An exposed β-strand poses a double chemical problem for a binder: its backbone needs hydrogen-bond partners in the correct register, while the aromatic and charged side chains around it need suitable neighbours of their own. The site studied here, on a DUF1659 domain-containing protein from Carboxydothermus, presented such a surface to a nanobody. All structures and outcomes were computed, with each verdict resting on a predicted interface and none on an assay.

Target sequence: MAVIANKVDTVLRLKLITGDDGSGNPVYAFRSYNNIKPAANNEDLYAVAVALAELTGLPLNGVFRNDTELLYNVQTGG

Starting nanobody: QVQLVESGGGLVQAGGSLRLSCAASGRTSSLNAMGWFRQAPGKEREFVAAINLFIGETYYADSVKGRFTISRDNAKNTVYLQMNSLKPEDTAVYYCAAVDDPWFYVDRPSDYKYWGQGTQVTVSS

A model of the two together, with the target as the first chain:
């Protein structure tokens, strides 16, 4: 049995600071961008996230990458 | 279309504990976050806690930090609010809410599209 994984979807998620609650605790918003090429490397995605955050005018507090992988068995000897 | 059903509310003495549950059904795979809001009589609905379902981070209003814990089960269809060290000022109707919009503010009620009917929590001194 030889199980391999293919990345079939990638989502880029930004955590942004929108202000505070008056006690110094940050308030957050999220922006998610679908249809990211799964082959994109993390350095390029981070640079894109910085550019997108600049367009919002909100400070970037986190950058998350969510990948979905399809697992399947590659039959051998067939 | 998502339906949210709360349970676990009730009457409890100050200093006590209660656990609320929110079961989500329908198109739950599209949800980005789930959370809890509360509304006391004569007050606006206020943020209590939320969990981002994709990154697993949790967020709390200052008034409940250290006392309340939001969590989810591994199936991601049910969210819990463990409420410890309850105070009379925690008395409110607690609402479960959920977001399917990829762009949302964690503590903004208007960004939450789906709402439960609410469960009463009453804390007596």
């Amino acid at each position: 049995m030889a199980v391999i994984a293919n990345k079939v979807d990638t989502v880029l998620r930004l955590k942004l600071i929108t202000g505070d609650d008056g006690s110094g605790n940050p308030v957050y918003a999220f922006r998610s961008y679908n249809n990211i090429k799964p082959a994109a490397n993390n350095e390029d995605l981070y640079a894109v996230a910085v550019a997108l955050a600049e367009l919002t005018g909100l400070p970037l507090n986190g950058v998350f990458r969510n990948d979905t992988e399809l697992l399947y068995n590659v039959q051998t000897g067939g | 279309q998502v339906q949210l059903v709360e349970s676990g509310g009730g009457l409890v003495q100050a200093g006590g504990s209660l656990r609320l549950s929110c079961a989500a059904s329908g198109r739950t795979s599209s949800l980005n976050a789930m959370g809890w809001f509360r509304q006391a009589p004569g007050k606006e609905r206020e943020f209590v806690a939320a969990i981002n379902l994709f990154i697993g981070e949790t967020y709390y209003a200052d008034s409940v930090k250290g006392r309340f814990t939001i969590s989810r089960d591994n199936a991601k269809n049910t969210v819990y609010l463990q409420m410890n060290s309850l105070k009379p000022e925690d008395t409110a109707v607690y609402y479960c809410a959920a977001v399917d919009d990829p762009w949302f503010y964690v503590d903004r009620p208007s960004d939450y599209k789906y709402w439960g009917q609410g469960t009463q929590v009453t804390v007596s001194s």

Residues are numbered sequentially along each chain, without an antibody numbering scheme. In the starting model, the binder's CDR3 paired its backbone with target Tyr28, Phe30 and Ser32. CDR2 met target Arg13, Lys15 and nearby aromatic residues, and CDR1 also reached Arg13. Each candidate was made from, and compared with, the best design so far, called the working design.

## Candidate 1: Asn32Lys, Phe54Ser, Tyr105Arg

Binder Asn32 had hydrogen-bonded to target Arg13, Phe54 had rested against that arginine, and Tyr105 had touched target Thr18 and Ala29. Compared with the starting design, the swaps were predicted to reduce affinity greatly and were discarded. No reliable complex emerged. Placing a lysine near an arginine while removing two aromatic rings may have combined repulsion with lost packing.

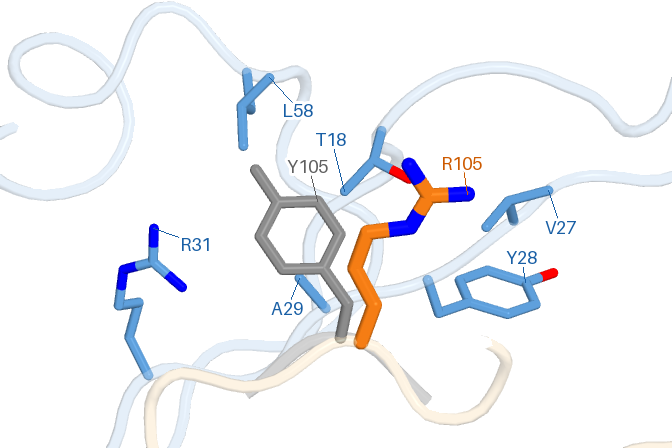
Tyr105Arg is laid onto the earlier pose near target Thr18 and Ala29, with the old side chain gray, the new one orange and target residues blue. Throughout, dashed lines are the polar contacts of just the one model drawn; only those that persist from model to model count as bonds in the text.

## Candidate 2: Pro102Asp, Val106Leu

Binder Pro102 and Val106 had paired with the backbone of target Ser32 and Tyr28, respectively, and the valine also touched target Phe30. In this variant, the modelled interaction was favoured, and both swaps entered the working design. Backbone pairing persisted, Asp102 added a hydrogen bond to target Asn34, and Leu106 packed against Phe30 but no longer Tyr28. Binder Trp103 exchanged target Tyr33 for Leu16 and Leu58. Either the polar contact or the repacking could have contributed.

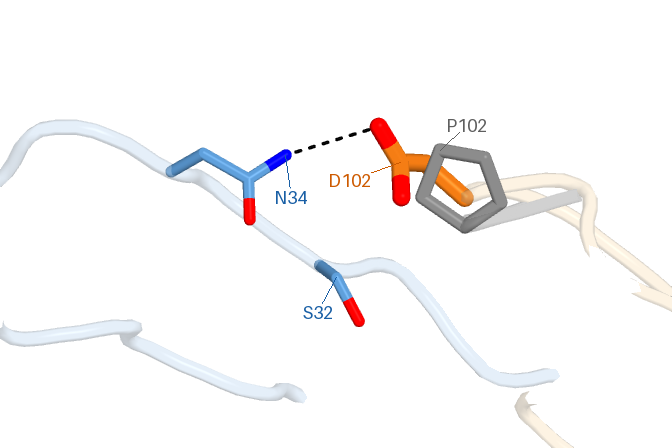
Pro102Asp is shown with target Ser32 and Asn34.

## Candidate 3: Phe54Trp, Phe104Ile

Binder Phe54 had lain against target Arg13, while Phe104 met target Phe30 through both packing and a backbone hydrogen bond. With these swaps, the nanobody was expected to bind far less readily, and the pair was set aside. Its position on the target was uncertain. A β-branched isoleucine may have replaced the ring poorly, although that swap was not tested alone.

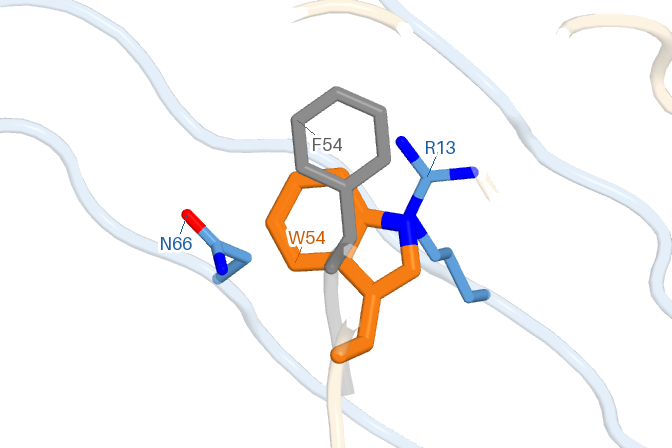
Phe54Trp is shown with target Arg13 and Asn66.

## Candidate 4: Phe54Trp, Leu106Ile, Asp107Ala

Binder Phe54, Leu106 and Asp107 had rested on target Arg13, Phe30 and Val27, respectively. Predicted affinity following the swaps increased, and all three were carried forward. Trp54 touched target Arg13 and Phe30, Ile106 kept its backbone bond and spanned target Pro26, Tyr28 and Phe30, and Ala107 met target Asn25 and Pro26. Binder Phe47 and Tyr59 also reached this loop, although Asn32 lost its bond to Arg13. Closer nonpolar packing around Pro26 plausibly helped. The tolerance of Trp54 here also pointed to Phe104Ile as the liability in candidate 3.

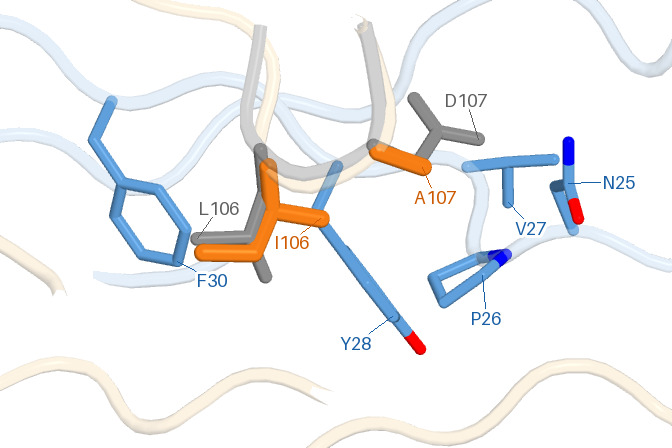
Leu106Ile and Asp107Ala are shown with target Asn25, Pro26, Val27, Tyr28 and Phe30.

## Candidate 5: Phe104Pro

Binder Phe104 had paired with and packed against target Phe30, midway along the CDR3 strand. Compared with the working design, proline was predicted to reduce affinity sharply and was rejected. The complex could not be modelled with confidence. Proline lacks both an aromatic ring and a backbone amide hydrogen, so it probably disrupted packing and strand pairing together.

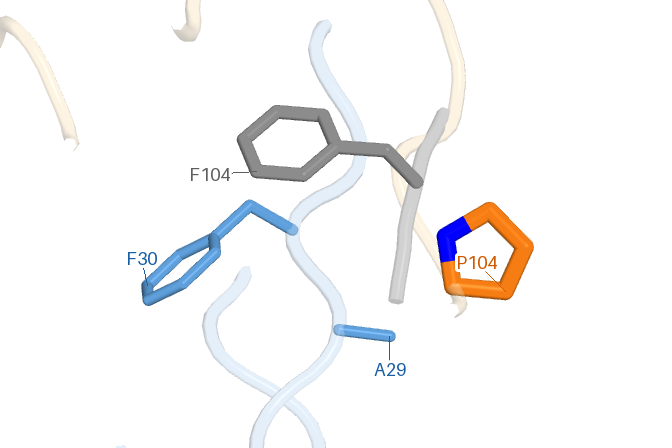
Phe104Pro is shown with target Ala29 and Phe30.

## Candidate 6: Asp102Gly

Binder Asp102 had paired with and rested on target Ser32 while hydrogen-bonding to target Asn34. With glycine, the computed interaction was disfavoured, so aspartate stayed. Gly102 retained backbone bonding to Ser32 but lost the other contacts, and binder Trp103 shifted from target Leu16, Ala29 and Phe30 toward Ser32 and Tyr33. A more flexible backbone without a side chain may have seated this end of the strand less well.

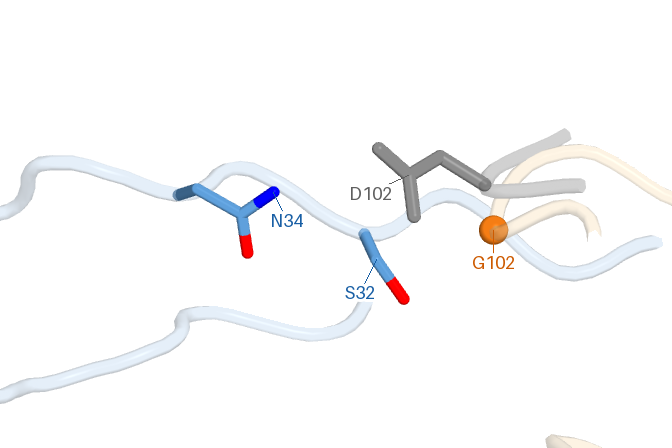
Asp102Gly is shown with target Ser32 and Asn34.

## Candidate 7: Ile55Met, Tyr59Ala, Phe104Trp

Binder Ile55 had touched target Phe64, Tyr59 had covered target Pro26, Tyr28 and Phe30, and Phe104 had also met Phe30. So altered, the nanobody was predicted to bind much less readily, and no swap was kept. No dependable pose was found. Removing one ring and enlarging another may have spoiled the fit around Phe30.

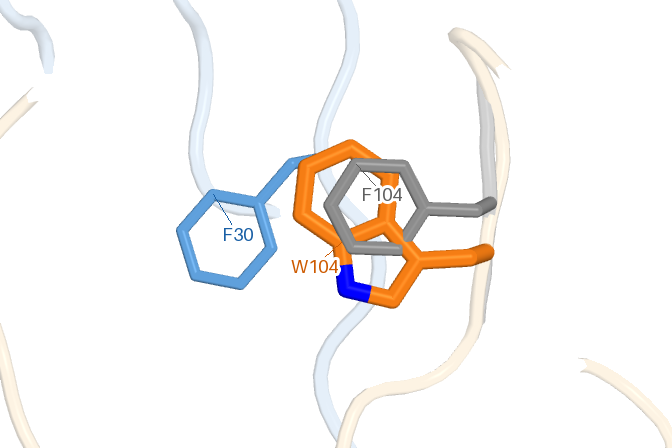
Phe104Trp is shown with target Phe30.

## Candidate 8: Tyr59Lys, Phe104Trp, Ile106His

All three original binder residues had contacted target Phe30, with Tyr59 and Ile106 also covering target Pro26 and Tyr28. Modelled affinity fell steeply relative to the working design, which was retained. The new contacts could not be assigned, but charged or polar groups seemed poor partners for this largely nonpolar patch.

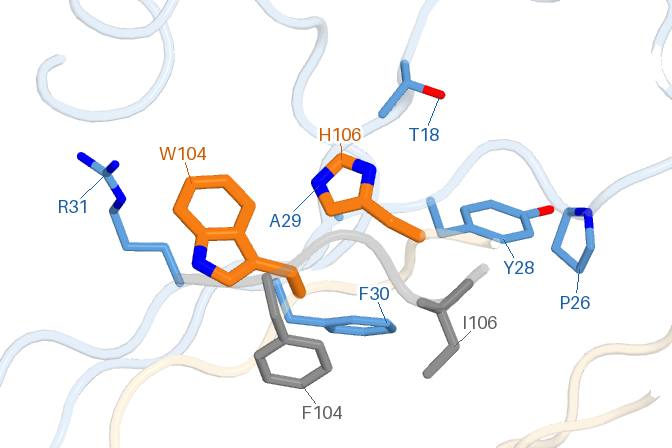
Phe104Trp and Ile106His are laid onto the earlier pose near target Pro26, Tyr28 and Phe30.

## Candidate 9: Asn32Glu

Binder Asn32 by now only grazed target Arg13. The swap was predicted to enhance affinity and joined the working design. Glu32 formed a salt bridge with Arg13, and binder Ile55 gained contact with target Arg13 and Phe30. Meanwhile, Trp54 left Phe30 and Asp102 lost its bond to target Asn34. Since this swap was made alone, the gain belonged to it, most likely because a longer, negatively charged side chain could reach and complement the arginine.

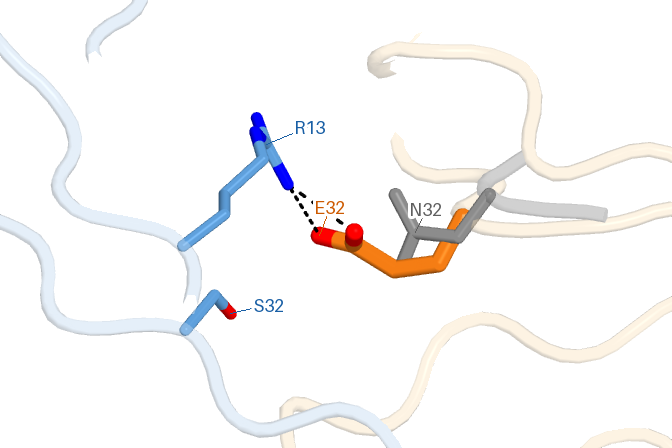
Binder Asn32Glu is shown with target Arg13 and Ser32.

## Candidate 10: Tyr59Arg, Tyr105Leu, Ala107Gly

Binder Tyr59 had covered the nonpolar patch, Tyr105 had met target Thr18 and Ala29, and Ala107 had touched target Asn25 and Pro26. Under these swaps, the predicted interaction was strongly disfavoured, and the candidate was dropped. With no trustworthy pose to inspect, the loss of both tyrosine rings was a plausible but unproven cause.

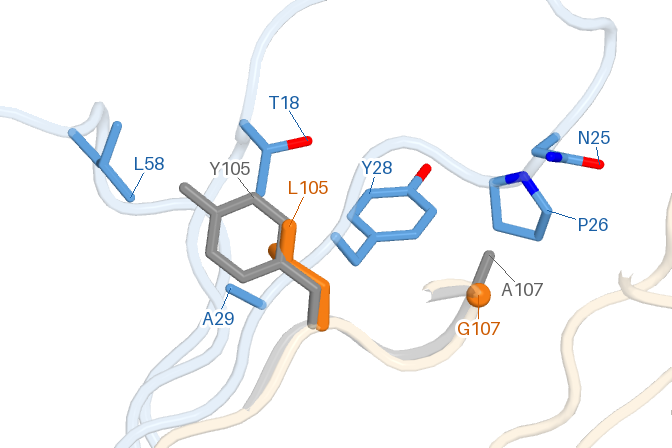
Tyr105Leu and Ala107Gly are laid onto the earlier pose near target Thr18, Asn25, Pro26 and Ala29.

## Candidate 11: Ile55Phe, Ala107Arg

Binder Ile55 had sat among target Arg13, Phe30 and Phe64, and Ala107 against target Asn25 and Pro26. Carrying both swaps, the nanobody was expected to bind far less readily, and neither was adopted. The prediction settled on no clear arrangement. Both replacements were bulkier, so crowding at either site was possible.

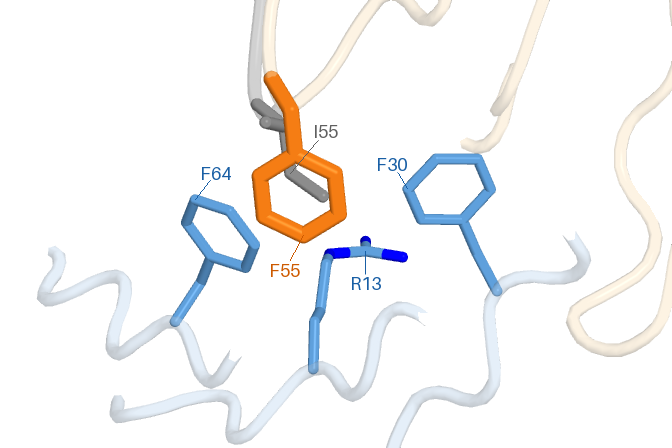
Ile55Phe is shown with target Arg13, Phe30 and Phe64.

## Candidate 12: Ile106Val, Arg108Asp

Binder Ile106 had spanned target Pro26, Tyr28 and Phe30, whereas Arg108 had no persistent partner on the target. Computed affinity following the swaps decreased greatly, and the working design stood. The binding geometry was unresolved. Valine offered less nonpolar surface, and the charge reversal might have altered CDR3 itself, but these effects could not be separated.

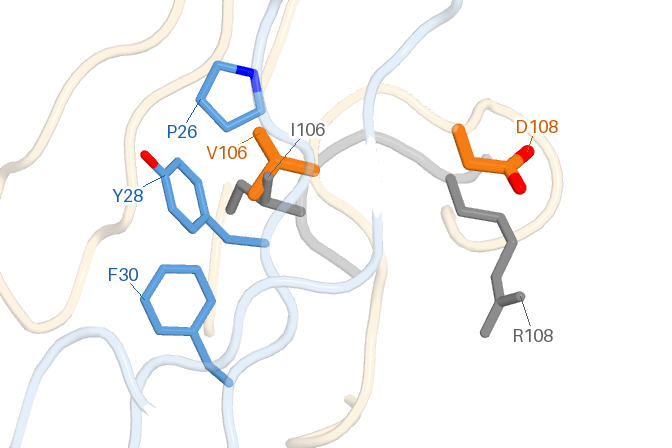
Ile106Val and Arg108Asp are shown with target Pro26, Tyr28 and Phe30.

## Candidate 13: Trp54Ile, Asp102Gly, Ala107Lys

Binder Trp54 had touched target Arg13 and Asn66, Asp102 target Ser32, and Ala107 target Asn25 and Pro26. Together, the swaps were predicted to reduce affinity greatly and were discarded. Ile54 kept only Arg13, and Gly102 only its backbone bond. Lys107 formed a salt bridge with target Asp21, but both it and binder Phe47 lost hold of Asn25 and Pro26. The new charge pair apparently could not offset the lost packing.

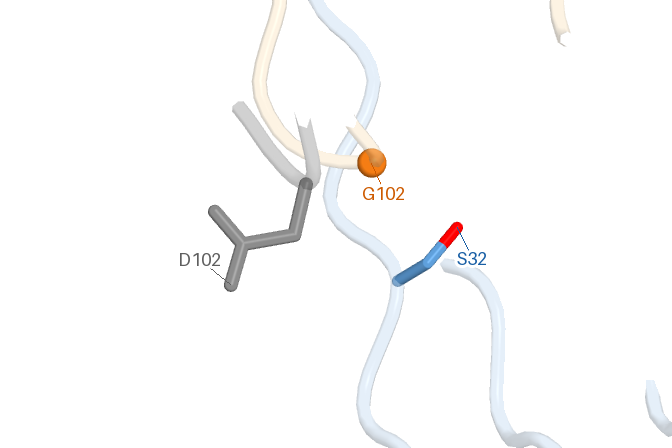
Asp102Gly is shown with target Ser32.

## Candidate 14: Asn52Asp, Trp54Ile, Asp102Ser

Binder Asn52 had only brushed target Phe30, while Trp54 had met target Arg13 and Asn66, and Asp102 target Ser32. In this variant, the modelled interaction was disfavoured, and nothing was carried forward. Yet Asp52 formed a salt bridge with Arg13, Ile54 kept both partners and added a backbone hydrogen bond to Asn66, and Ser102 preserved the Ser32 contacts. Binder Ile55 lost target Phe30 and Ala107 lost target Pro26, but other contacts appeared, so the contacts did not clearly explain the decline.

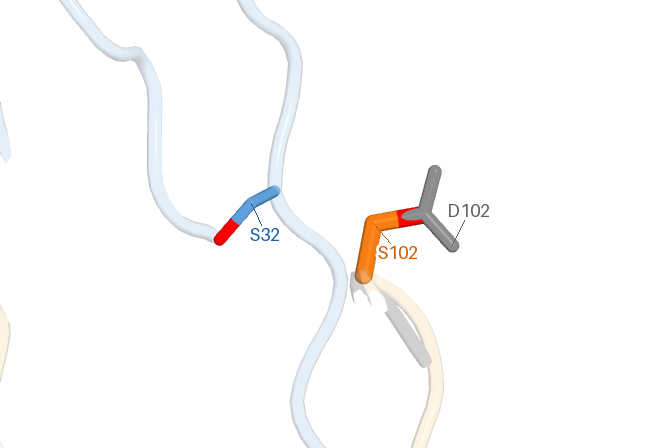
Asp102Ser is shown with target Ser32.

## Candidate 15: Glu32Leu, Ile106Val

Binder Glu32 had formed the salt bridge with target Arg13, and Ile106 had covered target Pro26, Tyr28 and Phe30. With these swaps, the nanobody was predicted to bind much less readily, and both were rejected. Leu32 scarcely reached Arg13, Val106 lost Pro26, and binder Ile55 withdrew from Arg13 and Phe30. Losing the charge pair probably mattered, in line with candidate 9, although the shorter valine may have contributed.

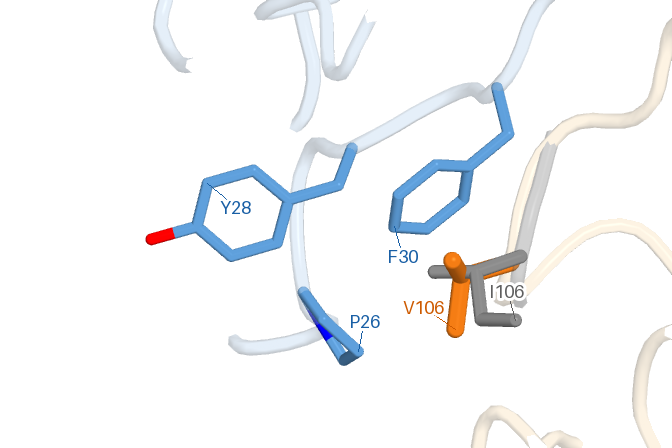
Ile106Val is shown with target Pro26, Tyr28 and Phe30.

## Candidate 16: Glu57Asp

Binder Glu57 had formed a salt bridge with target Lys15. Predicted affinity following the swap was roughly maintained, and the working design kept glutamate. Asp57 preserved the bridge, while binder Tyr59 gained packing and a hydrogen bond with Lys15. Either length of acid seemed adequate, perhaps because the flexible lysine could adjust.

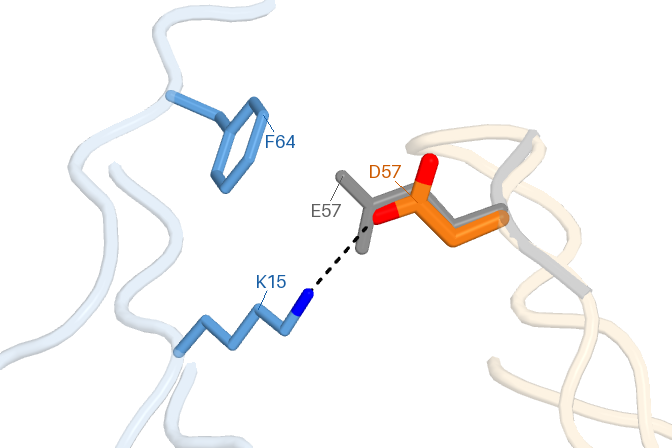
Glu57Asp is shown with target Lys15 and Phe64.

## Candidate 17: Tyr59Ala

Binder Tyr59 had lain across target Pro26, Tyr28 and Phe30. Alanine was predicted to reduce affinity sharply and was not kept. Ala59 still touched Pro26 and Tyr28 but fell short of Phe30, and binder Ala107 lost Pro26. This single swap showed the importance of the tyrosine, whose ring probably bridged the target's loop and strand.

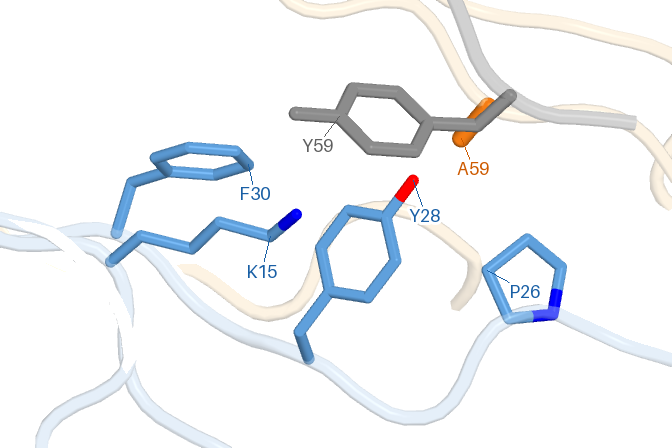
Tyr59Ala is shown with target Lys15, Pro26, Tyr28 and Phe30.

## Candidate 18: Glu32Gln, Tyr59Trp, Asp102Arg

Binder Glu32 had engaged target Arg13, Tyr59 the nonpolar patch, and Asp102 target Ser32. Under these swaps, the computed interaction was strongly disfavoured, leaving the working design unchanged. No credible complex was obtained. Removing two acids and adding an arginine may have suited the nearby basic residues poorly, and tryptophan may not have fitted the tyrosine's space.

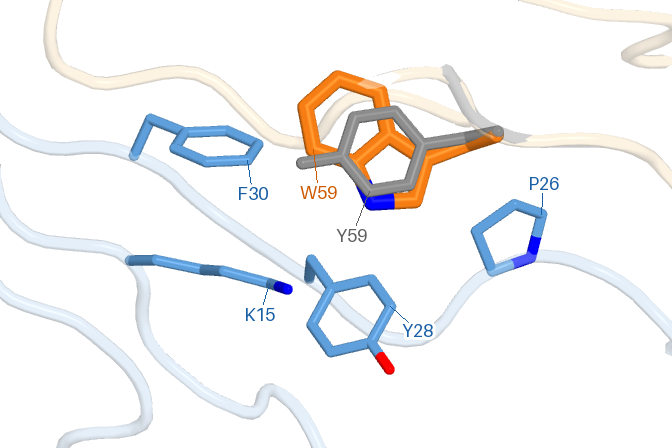
Tyr59Trp is laid onto the earlier pose near target Lys15, Pro26, Tyr28 and Phe30.

## Candidate 19: Tyr59Gln, Phe104Met, Ala107Ser

Binder Tyr59 and Phe104 had both contacted target Phe30, and Ala107 had rested on target Asn25 and Pro26. Expected affinity decreased greatly relative to the working design, and the swaps were dropped. The pose was too uncertain to interpret, though the loss of both rings beside Phe30 offered a likely explanation.

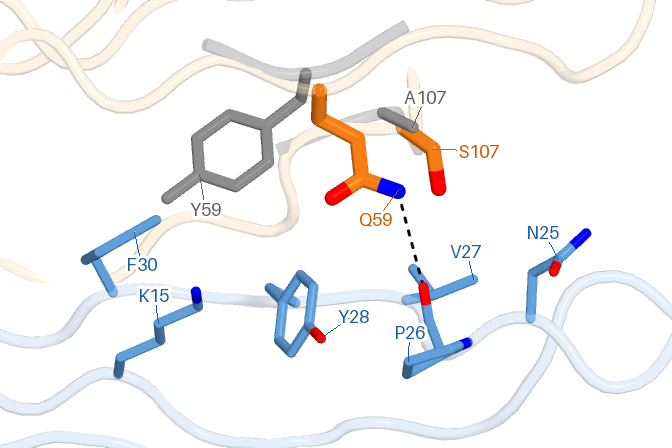
Tyr59Gln and Ala107Ser are shown with target Asn25, Pro26, Tyr28 and Phe30.

## The final design and the target's preferences

The best design overall was candidate 9, which was predicted to bind far better than the starting nanobody and had a confidently modelled interface. It differed from the start by Asn32Glu, Phe54Trp, Pro102Asp, Val106Ile and Asp107Ala.

Final sequence: QVQLVESGGGLVQAGGSLRLSCAASGRTSSLEAMGWFRQAPGKEREFVAAINLWIGETYYADSVKGRFTISRDNAKNTVYLQMNSLKPEDTAVYYCAAVDDDWFYIARPSDYKYWGQGTQVTVSS

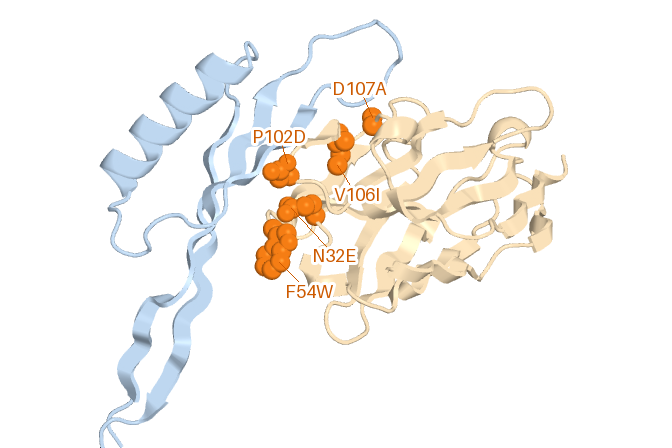
The final complex is shown with the target pale blue, the binder pale orange and the side chains that differ from the start as orange spheres.

The predictions favoured a CDR3 strand in which binder positions 102, 104 and 106 paired with the backbone of target Ser32, Phe30 and Tyr28, with Trp103 and Tyr105 supplying aromatic packing between them. Over the target's nonpolar patch of Pro26, Tyr28 and Phe30, they favoured the rings of binder Tyr59 and Phe104, together with isoleucine at 55 and 106 and a small alanine at 107. The target's basic residues were best met by acids: glutamate at binder position 32 for Arg13, against which Trp54 also lay, and either glutamate or aspartate at 57 for Lys15.

Single swaps argued against proline at binder position 104, glycine at 102 and alanine at 59. Evidence for positions 54, 55, 106 and 107 came only from combined swaps, so the cautions against bulk at 55 or 107 and smaller side chains at 54 or 106 were less certain. Overall, the predictions favoured adding charge complementarity where strand pairing and the packing around target Pro26 and Phe30 were largely preserved.